# Varying a minibinder against a LAGLIDADG domain protein

The target was a homing endonuclease LAGLIDADG domain-containing protein from the TACK group of archaea, possibly just one domain of it.

Target sequence: MKKFSVLDAKKVLYSILNGELDRKKGLEKLASIKTKNKVLKGYIFGVTSILDKKYKRYSFNVDNANLKDLKRLEKIMSELGNNRFLSDFEKGYFLSWKDYLQYILRKLGRGIYNQ

Its site combined helical residues, including Arg72, Ile76, Phe89 and Glu90, with loops spanning Arg57 to Val62 and Asn83 to Ser87. The binder was a 75-residue, three-helix miniprotein.

Starting binder: MSQEEKDKKKIEEFLKERNKYRKELKEAMKEELDEEEIEEKIPPLPILYFRLFLSYLFGNPFGVNPEELEELLEE

Every structure and every shift in binding described here was computed, and none was checked by experiment. All changes were made in the binder.

## Step 1: P44K

Introducing P44K left predicted binding about steady. Pro44, in helix 2, had rested against target Tyr58, and the longer lysine also reached target Phe45 and Phe89. The wider contact brought no clear benefit, and proline stayed.

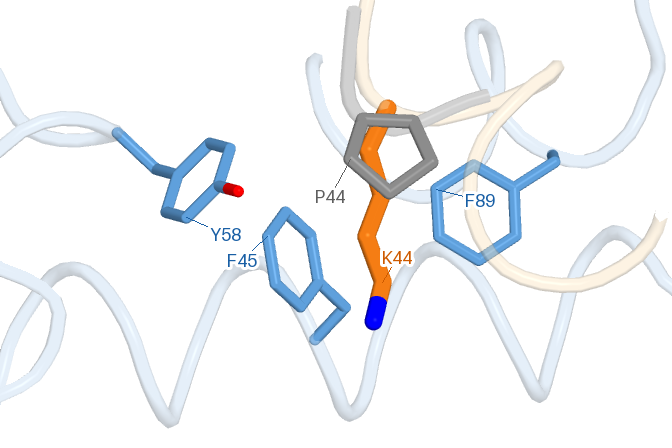
P44K beside target Phe45, Tyr58 and Phe89, with the old side chain gray, the new one orange and target residues blue. Here and below, any dashes link polar atoms that lie close in one sampled model; a bond that most other predictions lack is treated as absent in the text.

## Step 2: I11M + E39R

I11M + E39R decreased the binder's predicted affinity. Ile11 in helix 1 had packed against target Ile76, while Glu39 in helix 2 only grazed target Lys38. The variant could not be placed reliably, leaving the cause unresolved, and both changes were dropped.

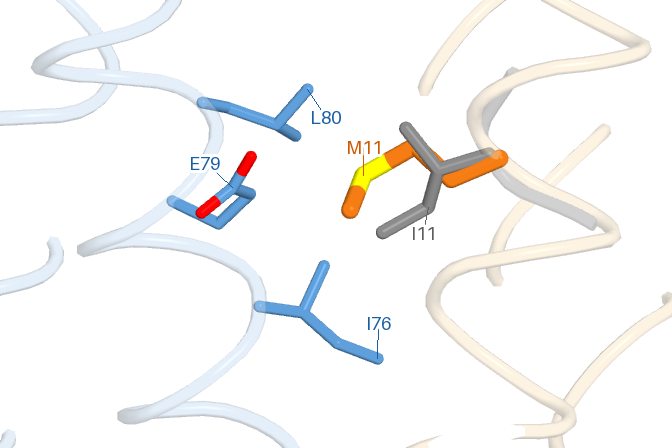
I11M with target Ile76, Glu79 and Leu80.

## Step 3: F58Y

The computed affinity of the F58Y variant came out behind the best design so far. Binder Phe58, in helix 2, had nestled among target Asp69, Arg72, Leu73 and Ile76. Tyrosine gave no dependable pose, perhaps because its hydroxyl was costly to bury there. Phenylalanine stayed.

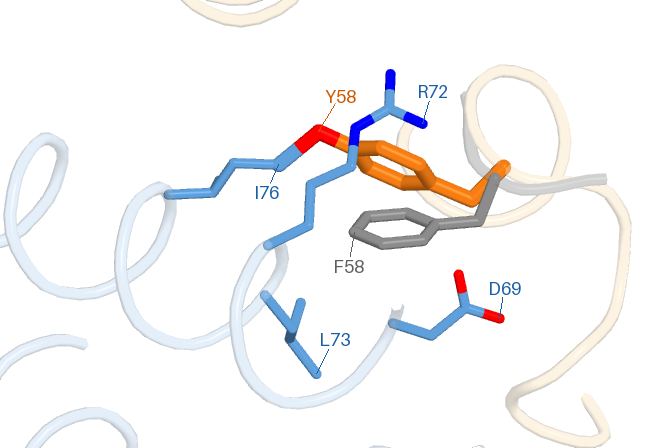
F58Y with target Asp69, Arg72, Leu73 and Ile76.

## Step 4: E4Q + P46Y + F50I + E68D

According to the model, E4Q + P46Y + F50I + E68D increased binding. In helix 2, Ile50 kept target Phe94 but lost phenylalanine's contacts with Leu80 and Leu86, and Tyr46, like proline, only brushed target Glu90. Gln4 gave up a salt bridge to target Lys75, while Asp68 in helix 3 settled against target Arg57. Helix 1 also gained packing on target Phe85. No single change could be credited, and all were carried forward.

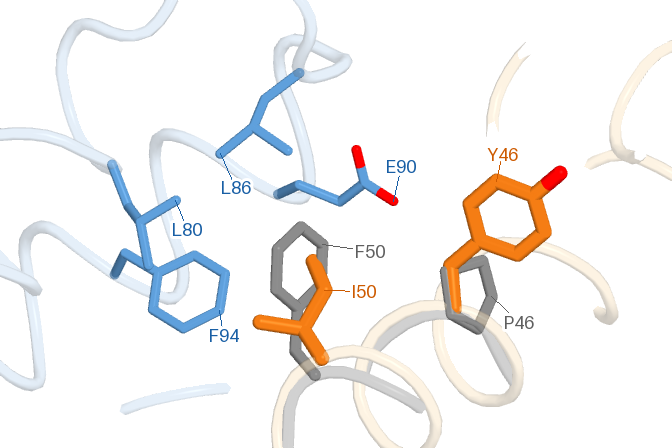
F50I and P46Y with target Leu80, Leu86, Glu90 and Phe94.

## Step 5: N19F + P43F + I50V + L57I

With N19F + P43F + I50V + L57I, predicted binding became far looser. Binder Asn19 had hydrogen-bonded to the backbone of target Phe85, Pro43 and Ile50 had met target Phe89 and Phe94 respectively, and Leu57 had skimmed target Arg72 and Ile76. No reliable complex emerged. Crowding at position 43 or the lost hydrogen bond may have contributed, and the set was discarded.

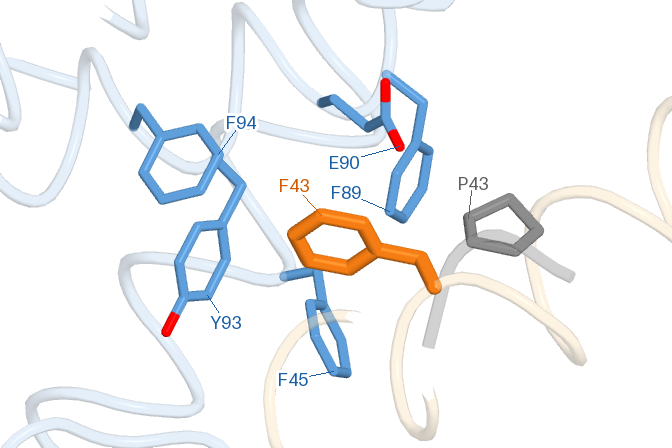
P43F with target Phe45, Phe89, Glu90, Tyr93 and Phe94.

## Step 6: P43S

P43S raised the binder's predicted affinity and was kept. Serine packed against target Phe89 just as proline had, so the contacts did not explain the gain. A small, polar, less rigid residue may have suited this part of helix 2.

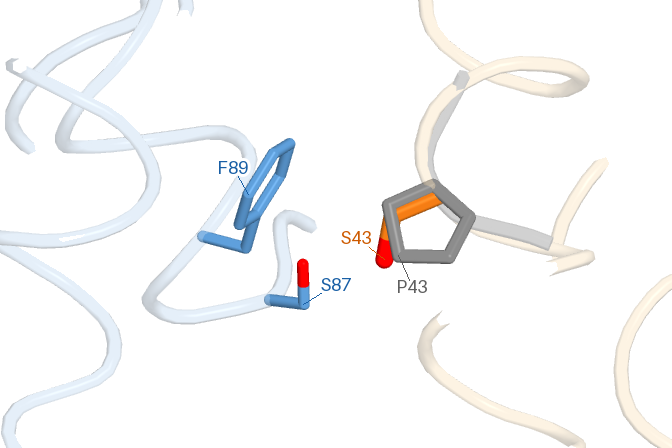
P43S with target Ser87 and Phe89.

## Step 7: F62A

Set against the best design so far, F62A fell behind in computed affinity. Binder Phe62, in the loop after helix 2, had packed against target Phe60, Val62 and Leu73, with a backbone hydrogen bond to Asn61. Alanine held no lasting contact, suggesting that the ring anchored the loop. Phenylalanine was retained.

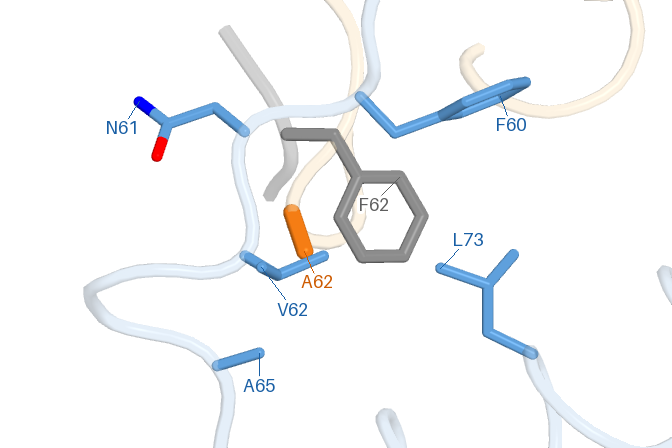
F62A with target Phe60, Asn61, Val62, Ala65 and Leu73.

## Step 8: R51M

The model indicated that R51M increased binding, and it was adopted. Arg51 in helix 2 had hydrogen-bonded to the backbone of target Arg57 and Ser59. Methionine lost those bonds but still packed along target Tyr58, Ser59 and Phe60, and binder Asp68 gained a salt bridge to target Arg57. Removing a positive charge beside that arginine plausibly helped.

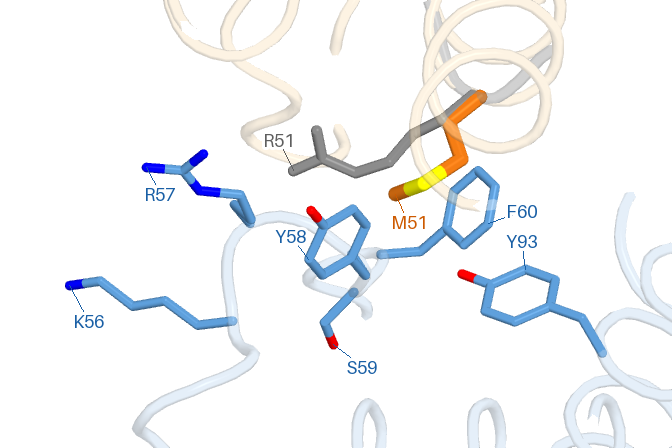
R51M with target Arg57, Tyr58, Ser59 and Phe60.

## Step 9: N19D + P61K + L69V + L72E

Introducing N19D + P61K + L69V + L72E tightened predicted binding, and all were kept. Lys61 in the binder's loop formed a salt bridge with target Asp69, and Glu72 in helix 3 formed one with target Arg57, where the old residues had made only glancing contact. Asp19 traded a hydrogen bond for packing on target Phe85, and position 69 stayed off the interface. Binder Ser43 gained a hydrogen bond to target Ser87, while binder Arg18 lost its bonds to target Phe85 and Glu90. Charge matching probably contributed, though no change was isolated.

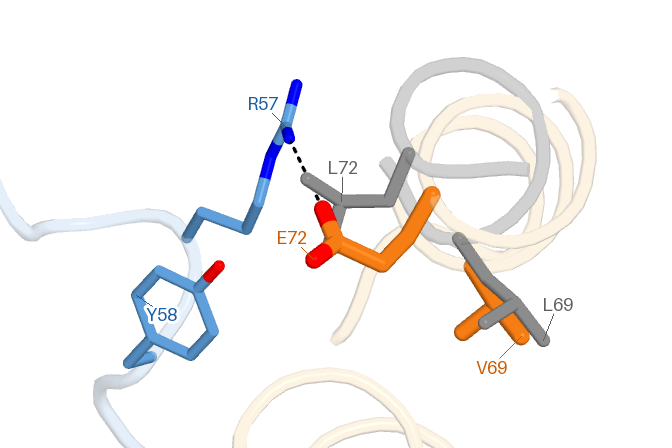
L72E and L69V with target Arg57 and Tyr58.

## Step 10: Q4E + E13K + F58Y + D68E

Q4E + E13K + F58Y + D68E lowered predicted affinity and was set aside. Glu4 restored the salt bridge to target Lys75, but Glu68 lost the one to target Arg57, and position 13 remained out of contact. Binder Tyr58 kept target Arg72 and Ile76 while losing Asp69 and Leu73. This echoed step 3, although the other changes could share responsibility.

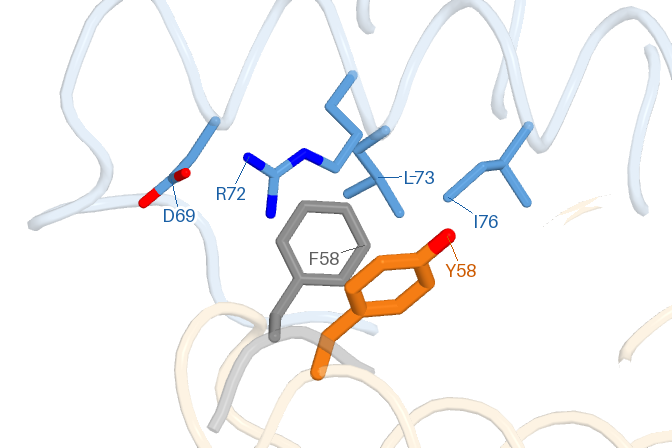
F58Y with target Asp69, Arg72, Leu73 and Ile76.

## Step 11: R22I

In computed affinity, R22I trailed the best design so far. Arg22 in helix 1 had formed a salt bridge with target Glu90, whereas isoleucine made no stable contact. Binder Arg18 took over the pairing, apparently without making up the loss, and Ser43 lost its bond to target Ser87. Arginine stayed.

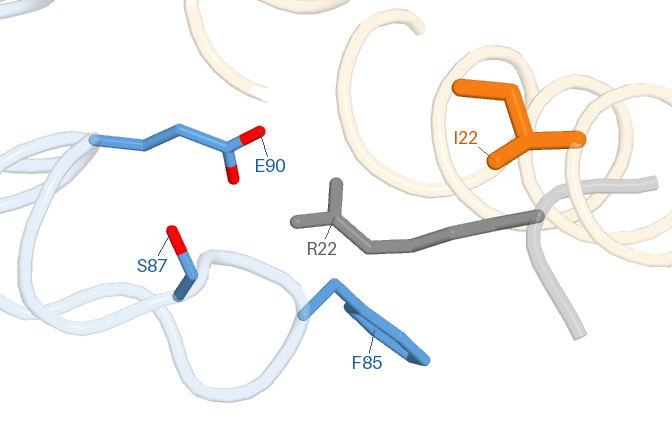
R22I with target Phe85, Ser87 and Glu90.

## Step 12: K8R + E71M

According to the model, K8R + E71M increased binding, and both were carried forward. Lys8 in helix 1 had merely packed against target Glu79, but arginine formed a salt bridge with it. In helix 3, Met71 gave up glutamate's salt bridge to target Arg57, and Asp68 lost its own. The new pairing may have outweighed these losses, but neither change was tried alone.

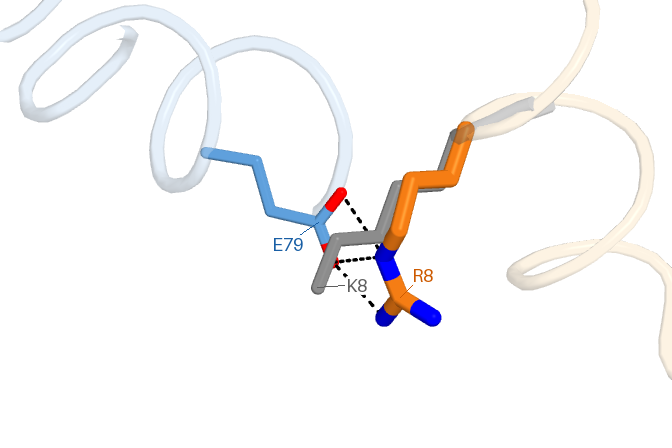
K8R with target Glu79.

## Step 13: E12Q + S43A + G63I + D68N

With E12Q + S43A + G63I + D68N, predicted binding loosened sharply. Gln12 lost the salt bridge to target Arg84, and Ala43 lacked the hydroxyl for serine's bonds to target Ser87 and Glu90. Asn68 still touched target Arg57, while Ile63 barely met the target and may have strained a loop that had held glycine. The causes could not be separated, and nothing was kept.

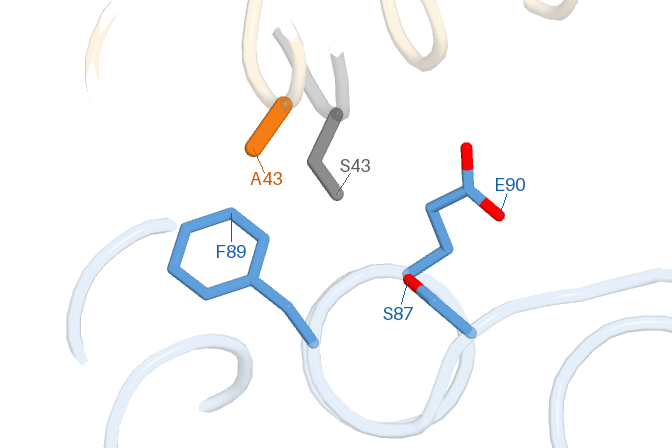
S43A with target Ser87, Phe89 and Glu90.

## Step 14: P44K + Y46M

P44K + Y46M did not appreciably alter predicted affinity. Lys44 again added target Phe45 and Phe89 to its contact with Tyr58. Met46 only brushed target Glu90, where tyrosine had packed, and that glutamate swapped binder Ser43 for Arg18. Gains and losses may have cancelled, and neither change was adopted.

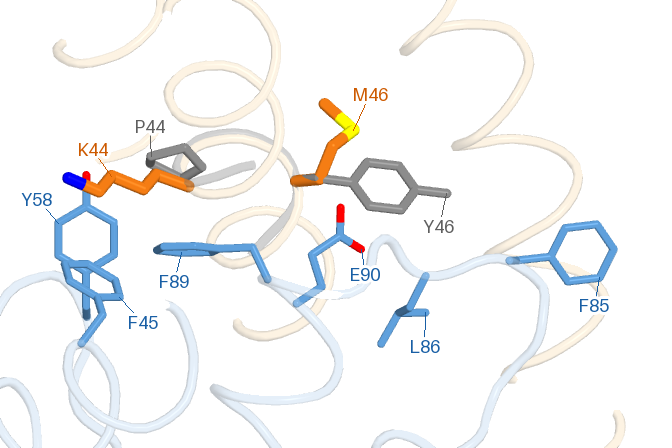
P44K and Y46M with target Phe45, Tyr58, Phe89 and Glu90.

## Step 15: E17K

The computed affinity of E17K came out behind the best design so far, so glutamate stayed. Neither residue at this helix 1 position held a target contact. Any effect was presumably indirect, as binder Ser43 lost its hydrogen bonds to target Ser87 and Glu90 while Arg18 regained Phe85 and Glu90.

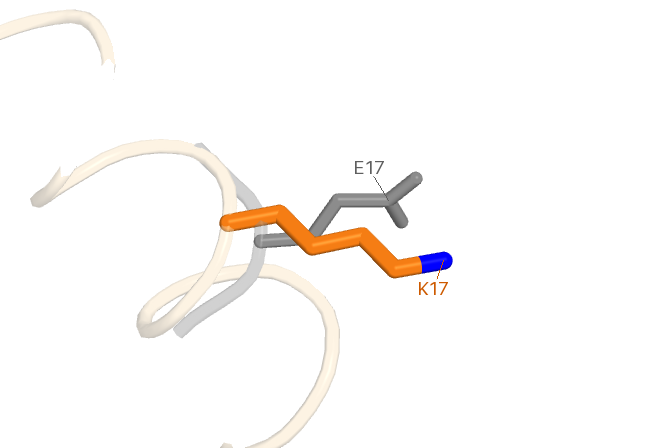
E17K, with no target residue close enough to be drawn.

## Step 16: V64I

The model showed V64I greatly decreasing binding, and it was rejected. Val64 in the binder's loop had only grazed target Phe60, while isoleucine packed against it. That contact did not explain so large a drop, though the extra bulk may have crowded the loop.

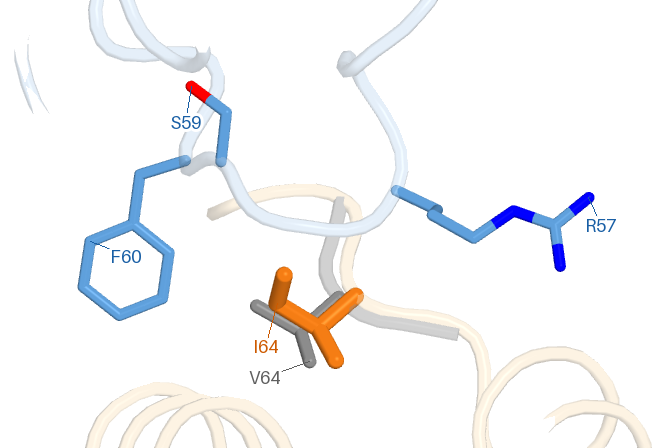
V64I with target Arg57, Ser59 and Phe60.

## Step 17: P44K

Introducing P44K alone again left predicted binding roughly level. Lysine reached target Phe45 and Phe89 as well as Tyr58, while binder Tyr46 lost its packing on target Glu90. The position seemed to tolerate either residue, and proline remained.

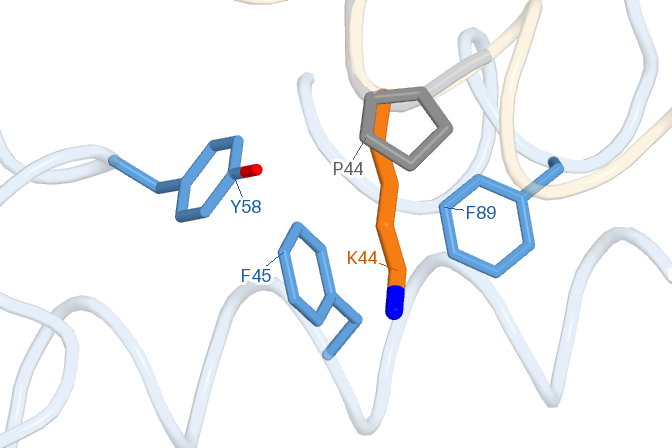
P44K with target Phe45, Tyr58 and Phe89.

## The resulting design

The best design overall came from step 12. It was predicted to bind far better than the starting binder, with a confidently modelled interface.

Final binder: MSQQEKDRKKIEEFLKERDKYRKELKEAMKEELDEEEIEEKISPLYILYIMLFLSYLFGNKFGVNPEDVEMELEE

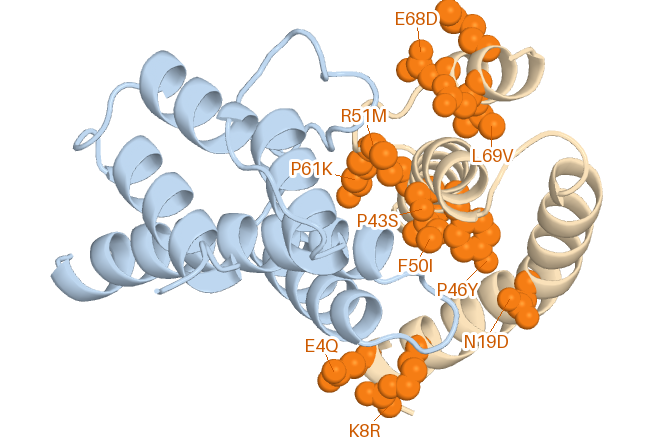
The whole final complex, with the target pale blue, the binder pale orange and side chains that differ from the start as orange spheres.

## What this target wants from a binder

The predictions favored a nonpolar center. Binder Phe58 and Phe62 covered target Leu73 and its neighbors, and uncharged Met51 lay along target Tyr58 to Phe60. Binder Ile11, Leu15, Ile47, Ile50 and Leu54 completed the packing, though none was varied alone.

Around that center, the favored designs matched charges: binder Arg22 with target Glu90 had the most direct support, alongside binder Arg8, Glu12, Lys61 and Glu72 with target Glu79, Arg84, Asp69 and Arg57, respectively. Position 43 did best with a small, hydrogen-bonding serine.

The predictions argued against tyrosine at binder position 58, stripping the ring from 62, isoleucine at 22 or 64, and lysine at 17. Added contact alone was a poor guide, since it left computed binding level at position 44 and accompanied a large loss at 64.